Substitutions in a minibinder against a Streptomyces HEAT repeat protein

Target, the HEAT repeat protein: MAADPSPALGEALRHLARAVGRYEDDASYADGHDRWALYRAAMDTPAALPFLFDAVSLEPDGPLASGVVGDVLERVPGDERERWVGILPPAVRGFSARRARDLGVLESLEQGAVPAAAVDDLIDGWSDWLQGRAVGATADQDVLRVVSRKGRTKRIRQAAVDALRHR

Starting binder: MLSKEEEKEMKEAVRDFLENYLDSEEQEKIFDFLYDDPKAEEGKKEAKFVFKLGYYKFYDPYKDKMGDLNKAREEVLGELKEEKKND

Co-folded model of the target and the binder:
Amino acid sequence: MAADPSPALGEALRHLARAVGRYEDDASYADGHDRWALYRAAMDTPAALPFLFDAVSLEPDGPLASGVVGDVLERVPGDERERWVGILPPAVRGFSARRARDLGVLESLEQGAVPAAAVDDLIDGWSDWLQGRAVGATADQDVLRVVSRKGRTKRIRQAAVDALRHR
Amino acid sequence: MLSKEEEKEMKEAVRDFLENYLDSEEQEKIFDFLYDDPKAEEGKKEAKFVFKLGYYKFYDPYKDKMGDLNKAREEVLGELKEEKKND
């Protein structure tokens, strides 16, 4: 059922496993769940990120690669995100590219750089994920009031209401 | 055979993936995929890709219980569809 990794991927996985202290001589990593476990450990090991980058660039399972990249985007500086998205085949970049743009907006919200009037104008075009995460990112009560009115789902609107009550 | 706690945890993982990780666009692609909309033929490749995005991150603990996972996904999708009618 599962196919062995290519020789190039196998070598990259061995380097990655060493970088996270999980090297095993007999590990084949033919099972994507075994690779996922290794990739997940590497996401939280900054010194392993270059090795993770190399391995994921050779990953044949598109959804696995895209999921790893999506999680990595939250762990790297904004100026690294385009490079990480770029290792994915073009046909499967859409989700990760949107997530990278959304994280840039979240960082602007965290910095207080997006006035509530701008949020009011832009929020209908935001992804659901961005709208939800904005509630935790912003300290601006006027932004929270916009989300409480215009959030796309009941859950998003209620989260903003709850946040207003605790400020 | 799932315990009540295992069933609850599995449905929570599915709901977390569908509601908190994905956007409305991806949710609709998964809905079309599961209900086999003939007019969505061009989008089936995208729907399969989106469907698999949760496979490792959200469903890894349930990799040996895929029948139960598939049932939980159908149930949660039905629940979300009903909730959206009322939103």

All structures and binding outcomes here were computed, and none was measured.

1. The first candidate combined L22->R, E26->W and F49->Q in the binder. L22 had grazed target F95, E26 lay against F95 and paired with target R98, and F49 rested on target G62, P63 and V92. Predicted affinity fell sharply, and no reliable pose emerged. Losing a salt bridge and making a hydrophobic contact polar could each have contributed.

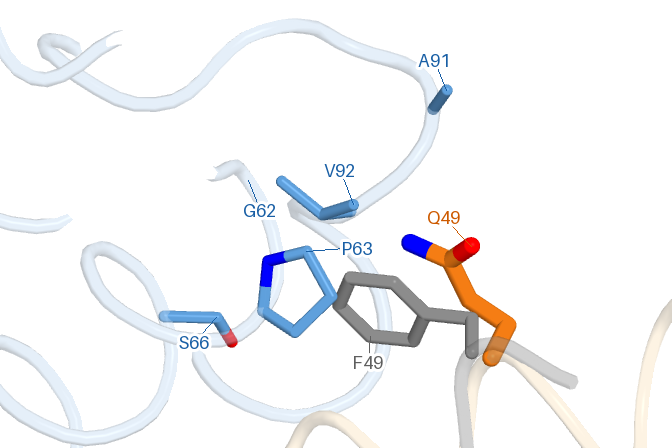
F49->Q near target G62, P63 and V92, with the old side chain gray, the new one orange and target residues blue. In every panel, a dashed line is a polar contact in that particular model; the discussion ignores those that don't recur across predictions.

2. Next came Y56->L, K57->R and D87->F. Y56 sat among target G32, H33, W36 and L64 and hydrogen-bonded to D61. K57 touched target W36 and paired with D71, while D87 bound the target's K154 backbone and R157. There was a large fall in predicted affinity, with no dependable placement. Arginine kept the charge, so the lost ring and carboxylate seemed likelier causes.

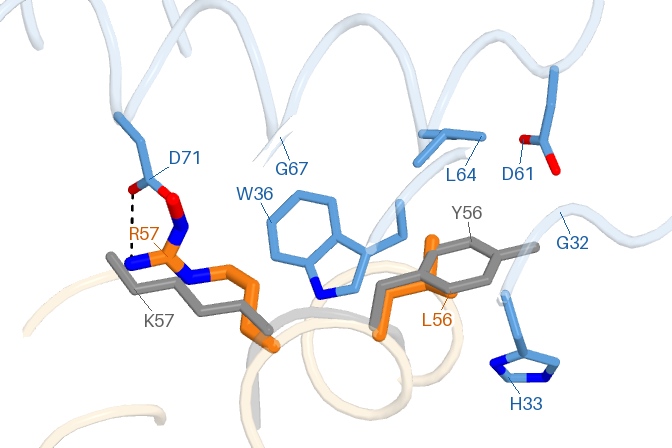
Y56->L and K57->R beside target H33, W36, D61 and D71.

3. Y56->I and K57->W changed the same helix 3 pair, along with D60->M, which removed a hydrogen bond to target H33. Predicted affinity fell steeply, leaving the binding mode unresolved. Perhaps these greasy side chains could not replace the polar bonds to target D61, D71 and H33.

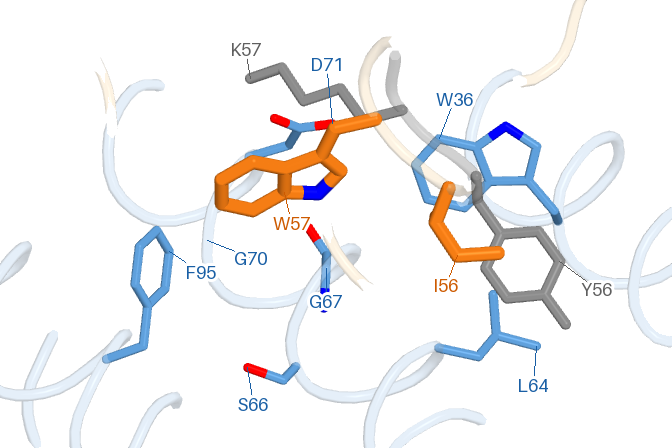
K57->W and Y56->I near target W36, L64 and D71.

4. This candidate carried E19->Q, Y21->E and Y55->F. E19 had formed a salt bridge with target R155, Y21 lay on target F95 with its backbone bonded to R99, and Y55 touched target H33. Predicted affinity ended far below that of the parent, the best design so far, and the pose was uncertain. A carboxylate was probably a poor partner for F95, and glutamine had no charge to offer R155.

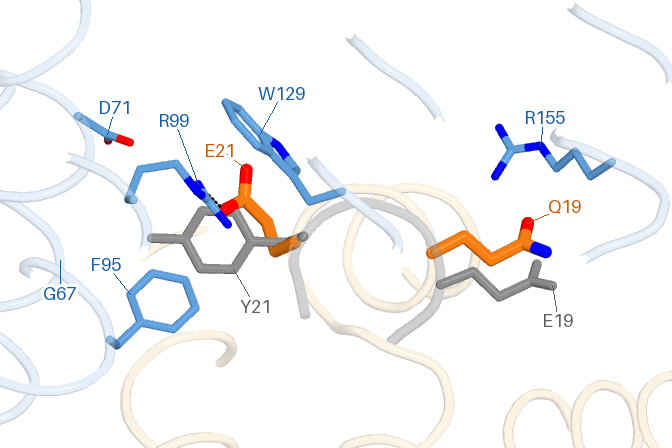
Y21->E and E19->Q with target F95, R99 and R155.

5. E19->Y, K52->E and Y56->L altered the binder's partners for target R155, P63 and the W36 patch, respectively. Predicted affinity fell. Y19 lay against R155 without a salt bridge, and E52 still touched P63 but brought its charge near target D61. L56 retained L64 and made a backbone hydrogen bond to W36, yet lost G32, H33 and D61, suggesting that leucine filled the site poorly.

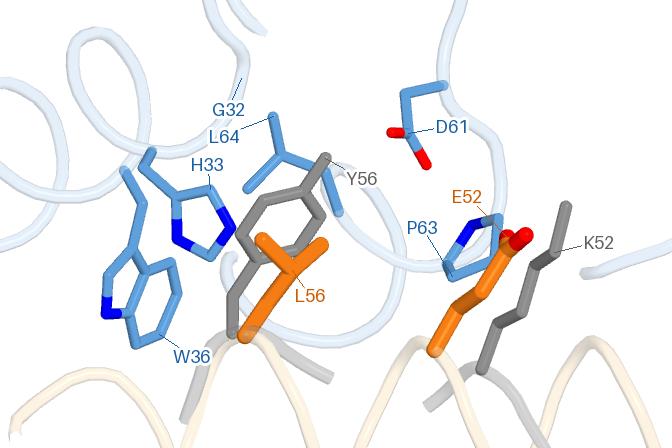
Y56->L and K52->E among target H33, W36, D61 and P63.

6. D23->R was tried with F49->Y and Y56->Q, both at aromatic contacts on helix 3. D23, in a binder loop, had paired with target R98, touched S127 and bonded to the backbone of D128 and W129. Predicted affinity fell heavily, and no convincing complex formed. Arginine beside R98 may have been repelled, though either aromatic substitution could also have mattered.

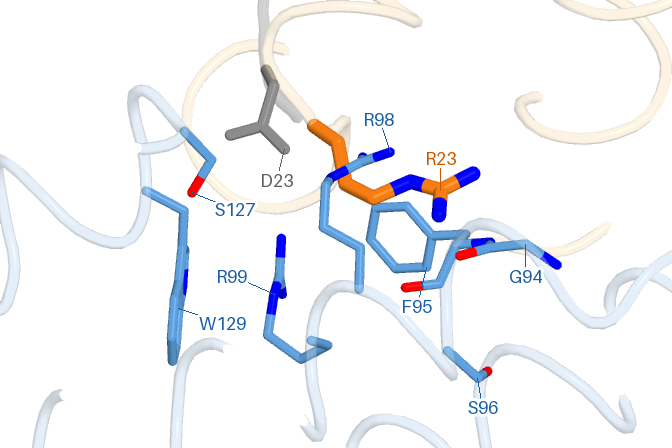
D23->R, overlaid on the parent's pose, near target R98, R99 and W129.

7. Y21->N, F49->D and D87->E changed the rings on target F95 and P63 and the terminal acid beside target R157. The result was a steep fall in predicted affinity, without a trustworthy pose. Small polar residues were presumably unable to cover those nonpolar surfaces.

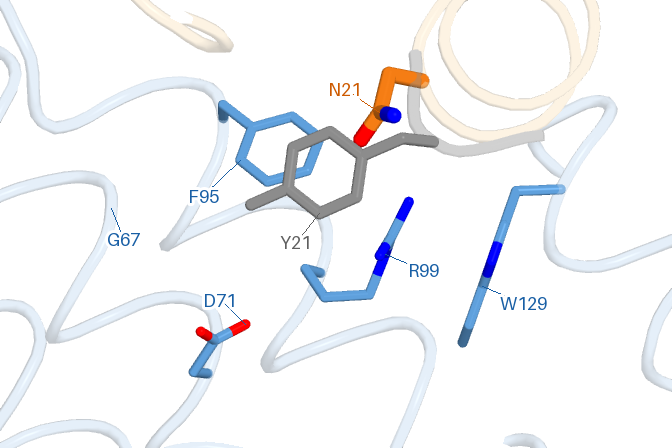
Y21->N near target F95, R99 and W129.

8. K52->E, L53->M and K63->V replaced residues resting on target P63, F95 and H33, in that order. Predicted affinity held about level, and the parent was kept. E52 stayed on P63, V63 only brushed H33, and M53 reached target S66 and G67 as well as F95. These positions appeared tolerant, although gains and losses might have cancelled.

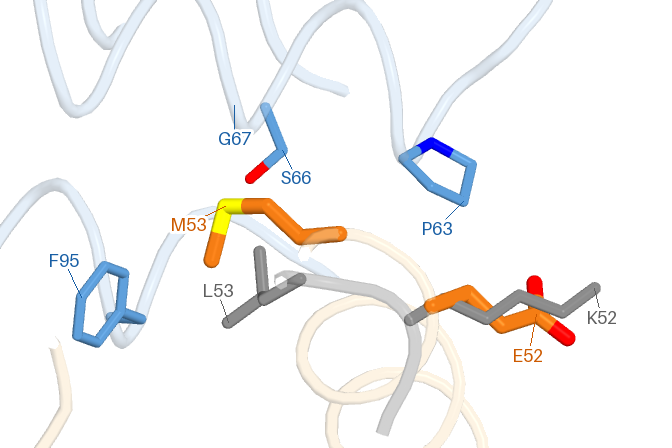
L53->M and K52->E against target P63, S66, G67 and F95.

9. L53->M, at the contact with target F95, returned with F33->Y and K84->V, whose original residues had no steady hold on the target. Predicted affinity rose, and this candidate became the parent, carrying all three forward. M53 stayed on F95, Y33 and V84 made no lasting contact, and binder D23 and S24 lost hydrogen bonds to target W129 and D128. The contacts did not explain the gain.

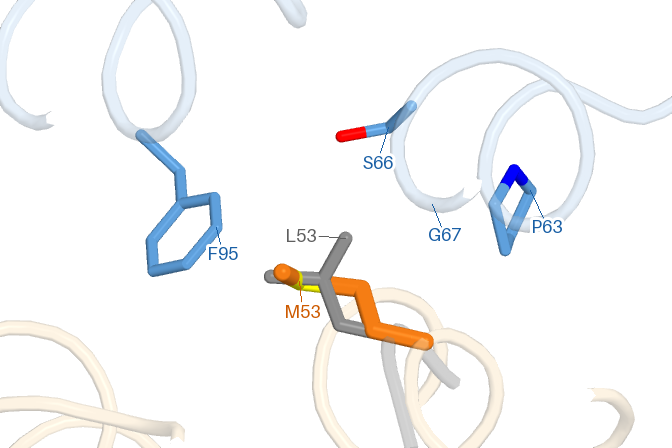
L53->M beside target S66, G67 and F95.

10. Y55->I changed a residue lying on target H33, while F58->L and G78->A fell away from the interface, in helices 3 and 4. Predicted affinity fell a long way. I55 scarcely reached H33, and L58 and A78 made no steady contact. Elsewhere, binder E25 lost its salt bridge to target R98, and K57 its packing on D71. A shift in the binder's own packing was a possible cause.

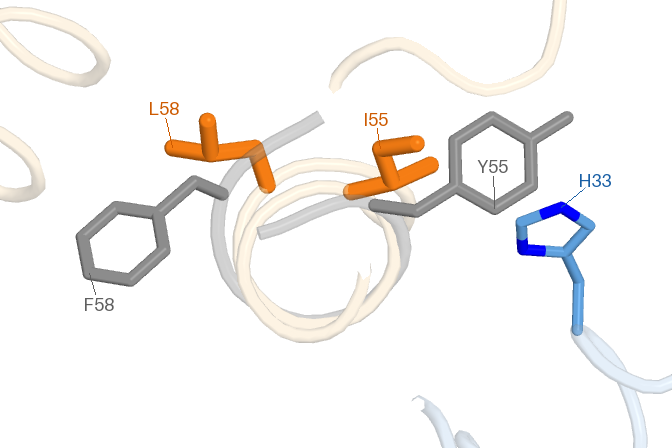
Y55->I and F58->L with target H33.

11. E12->K, P61->R and G78->A all involved binder residues without steady target contacts. A large fall in predicted affinity followed. The new side chains also stayed clear, but binder D60 and K63 let go of target H33, while M53 and K57 gained contact with G67. Replacing a loop proline or a glycine may have disturbed the fold, and G78->A was shared with candidate 10.

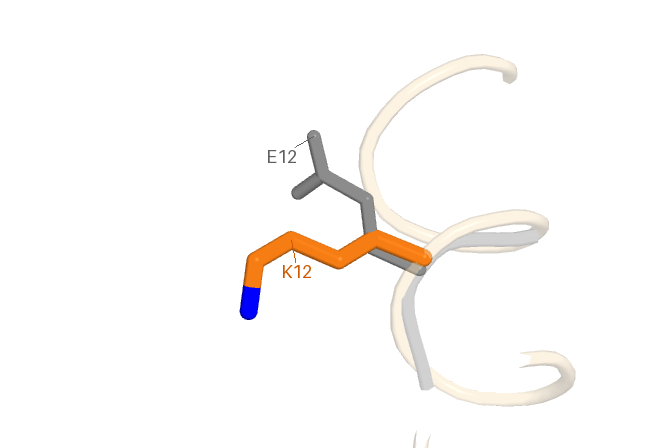
E12->K, with the old binder overlaid on the new pose and no target residue near enough to draw.

12. Y55->I, at target H33, and F58->L were now joined by Q27->L in helix 2, where the glutamine had no steady target contact. Predicted affinity rose greatly, and the new parent kept all three. I55 again only grazed H33, and L27 and L58 stayed off the target. Binder N20 gained hydrogen bonds to target R99 and W129, while Y21 lost its bond to R99, and D23 and E25 their salt bridges to R98. This candidate differed from candidate 10 only in having L27 and retaining G78, so one or both mattered, probably through the packing of the binder's helices.

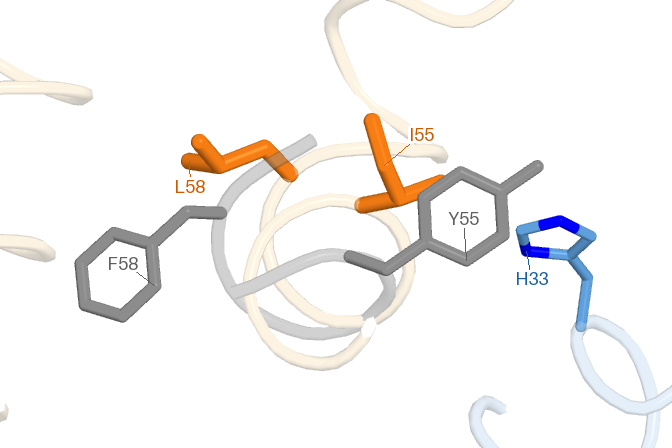
Y55->I and F58->L next to target H33.

13. The next substitutions were E19->F, D23->F and Y59->F. In this parent, E19 paired with target R155, D23 touched target S127 and bonded to the D128 backbone despite their like charges, and Y59 lay on target H33. Predicted affinity fell drastically, and the binder could not be placed with confidence. Phenylalanine likely suited neither of the polar sites the acids had occupied.

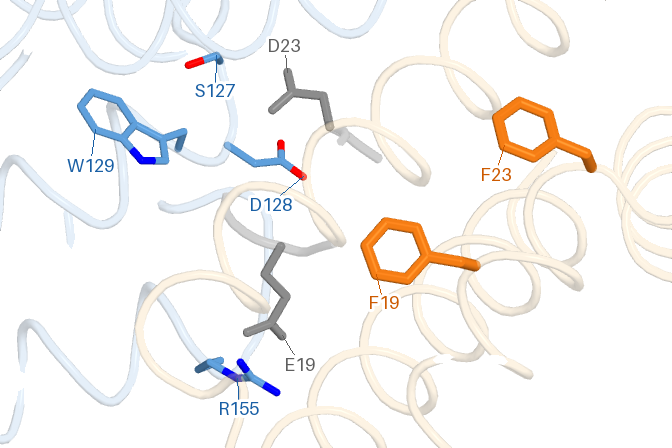
D23->F and E19->F, overlaid on the parent's pose, near target S127, D128 and R155.

14. K52->Y, Y56->F and D87->E came together. K52 had touched target P63 and formed a salt bridge with D61, which Y56 also hydrogen-bonded, and D87 lay on target T153 and K154. Predicted affinity fell markedly. F56 kept most of the ring's packing but lost D61, and Y52 offered D61 a neutral hydrogen bond. E87 added a salt bridge to target R157, while binder F49 and M53 lost S66. A weaker grip around D61 may have outweighed the new ion pair.

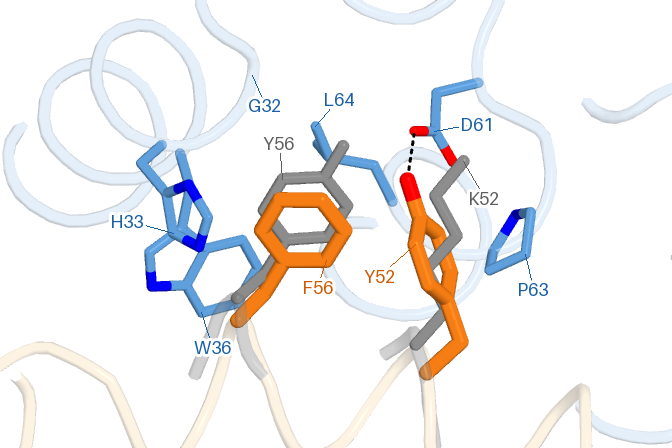
Y56->F and K52->Y around target W36, D61 and P63.

15. Y21->N, Y56->P and D87->E replaced the tyrosine on target F95, now also bonded to D71, the tyrosine in the W36 patch, and the terminal aspartate. Again predicted affinity fell far. N21 hardly met F95, P56 retained only W36, and binder K52 lost D61, although E87 reached target R157. Both rings were probably missed, and proline may have distorted helix 3.

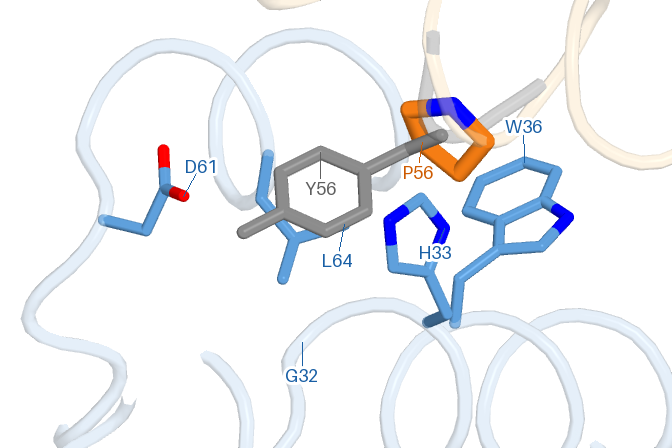
Y56->P among target H33, W36, D61 and L64.

Candidate 12 was the best overall, with a confidently modelled interface and predicted affinity far above the start. It carried Q27->L, F33->Y, L53->M, Y55->I, F58->L and K84->V.

Final binder: MLSKEEEKEMKEAVRDFLENYLDSEELEKIFDYLYDDPKAEEGKKEAKFVFKMGIYKLYDPYKDKMGDLNKAREEVLGELKEEVKND

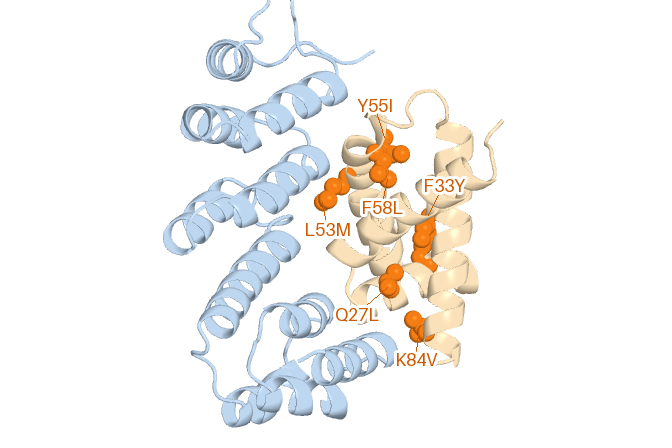
The whole final complex, with the target pale blue, the binder pale orange and side chains that differ from the start as orange spheres.

Because substitutions came in groups, preferences at single positions remain inferences. The predictions favored tyrosine at binder position 56, its ring against target H33, W36 and L64 and its hydroxyl toward D61. Every candidate that replaced it fared worse. They also favored F49 on target P63 and V92, Y21 on F95, and flexible M53 over S66 and G67.

Around these, the preferred design placed binder K57 by target D71 and K52 by D61, though position 52 had tolerated glutamate in the starting background. Acids at binder 19 and 83 met target R155, E26 met R98, and D87 bound the K154 backbone. Small polar N20, D23 and S24 supplied hydrogen bonds to target R99, D128 and W129.

The predictions argued against shrinking the key aromatics or making them more polar, removing the acids at 19 and 23, and probably replacing G78. They favored keeping that contact pattern while adjusting residues at its edge or behind it.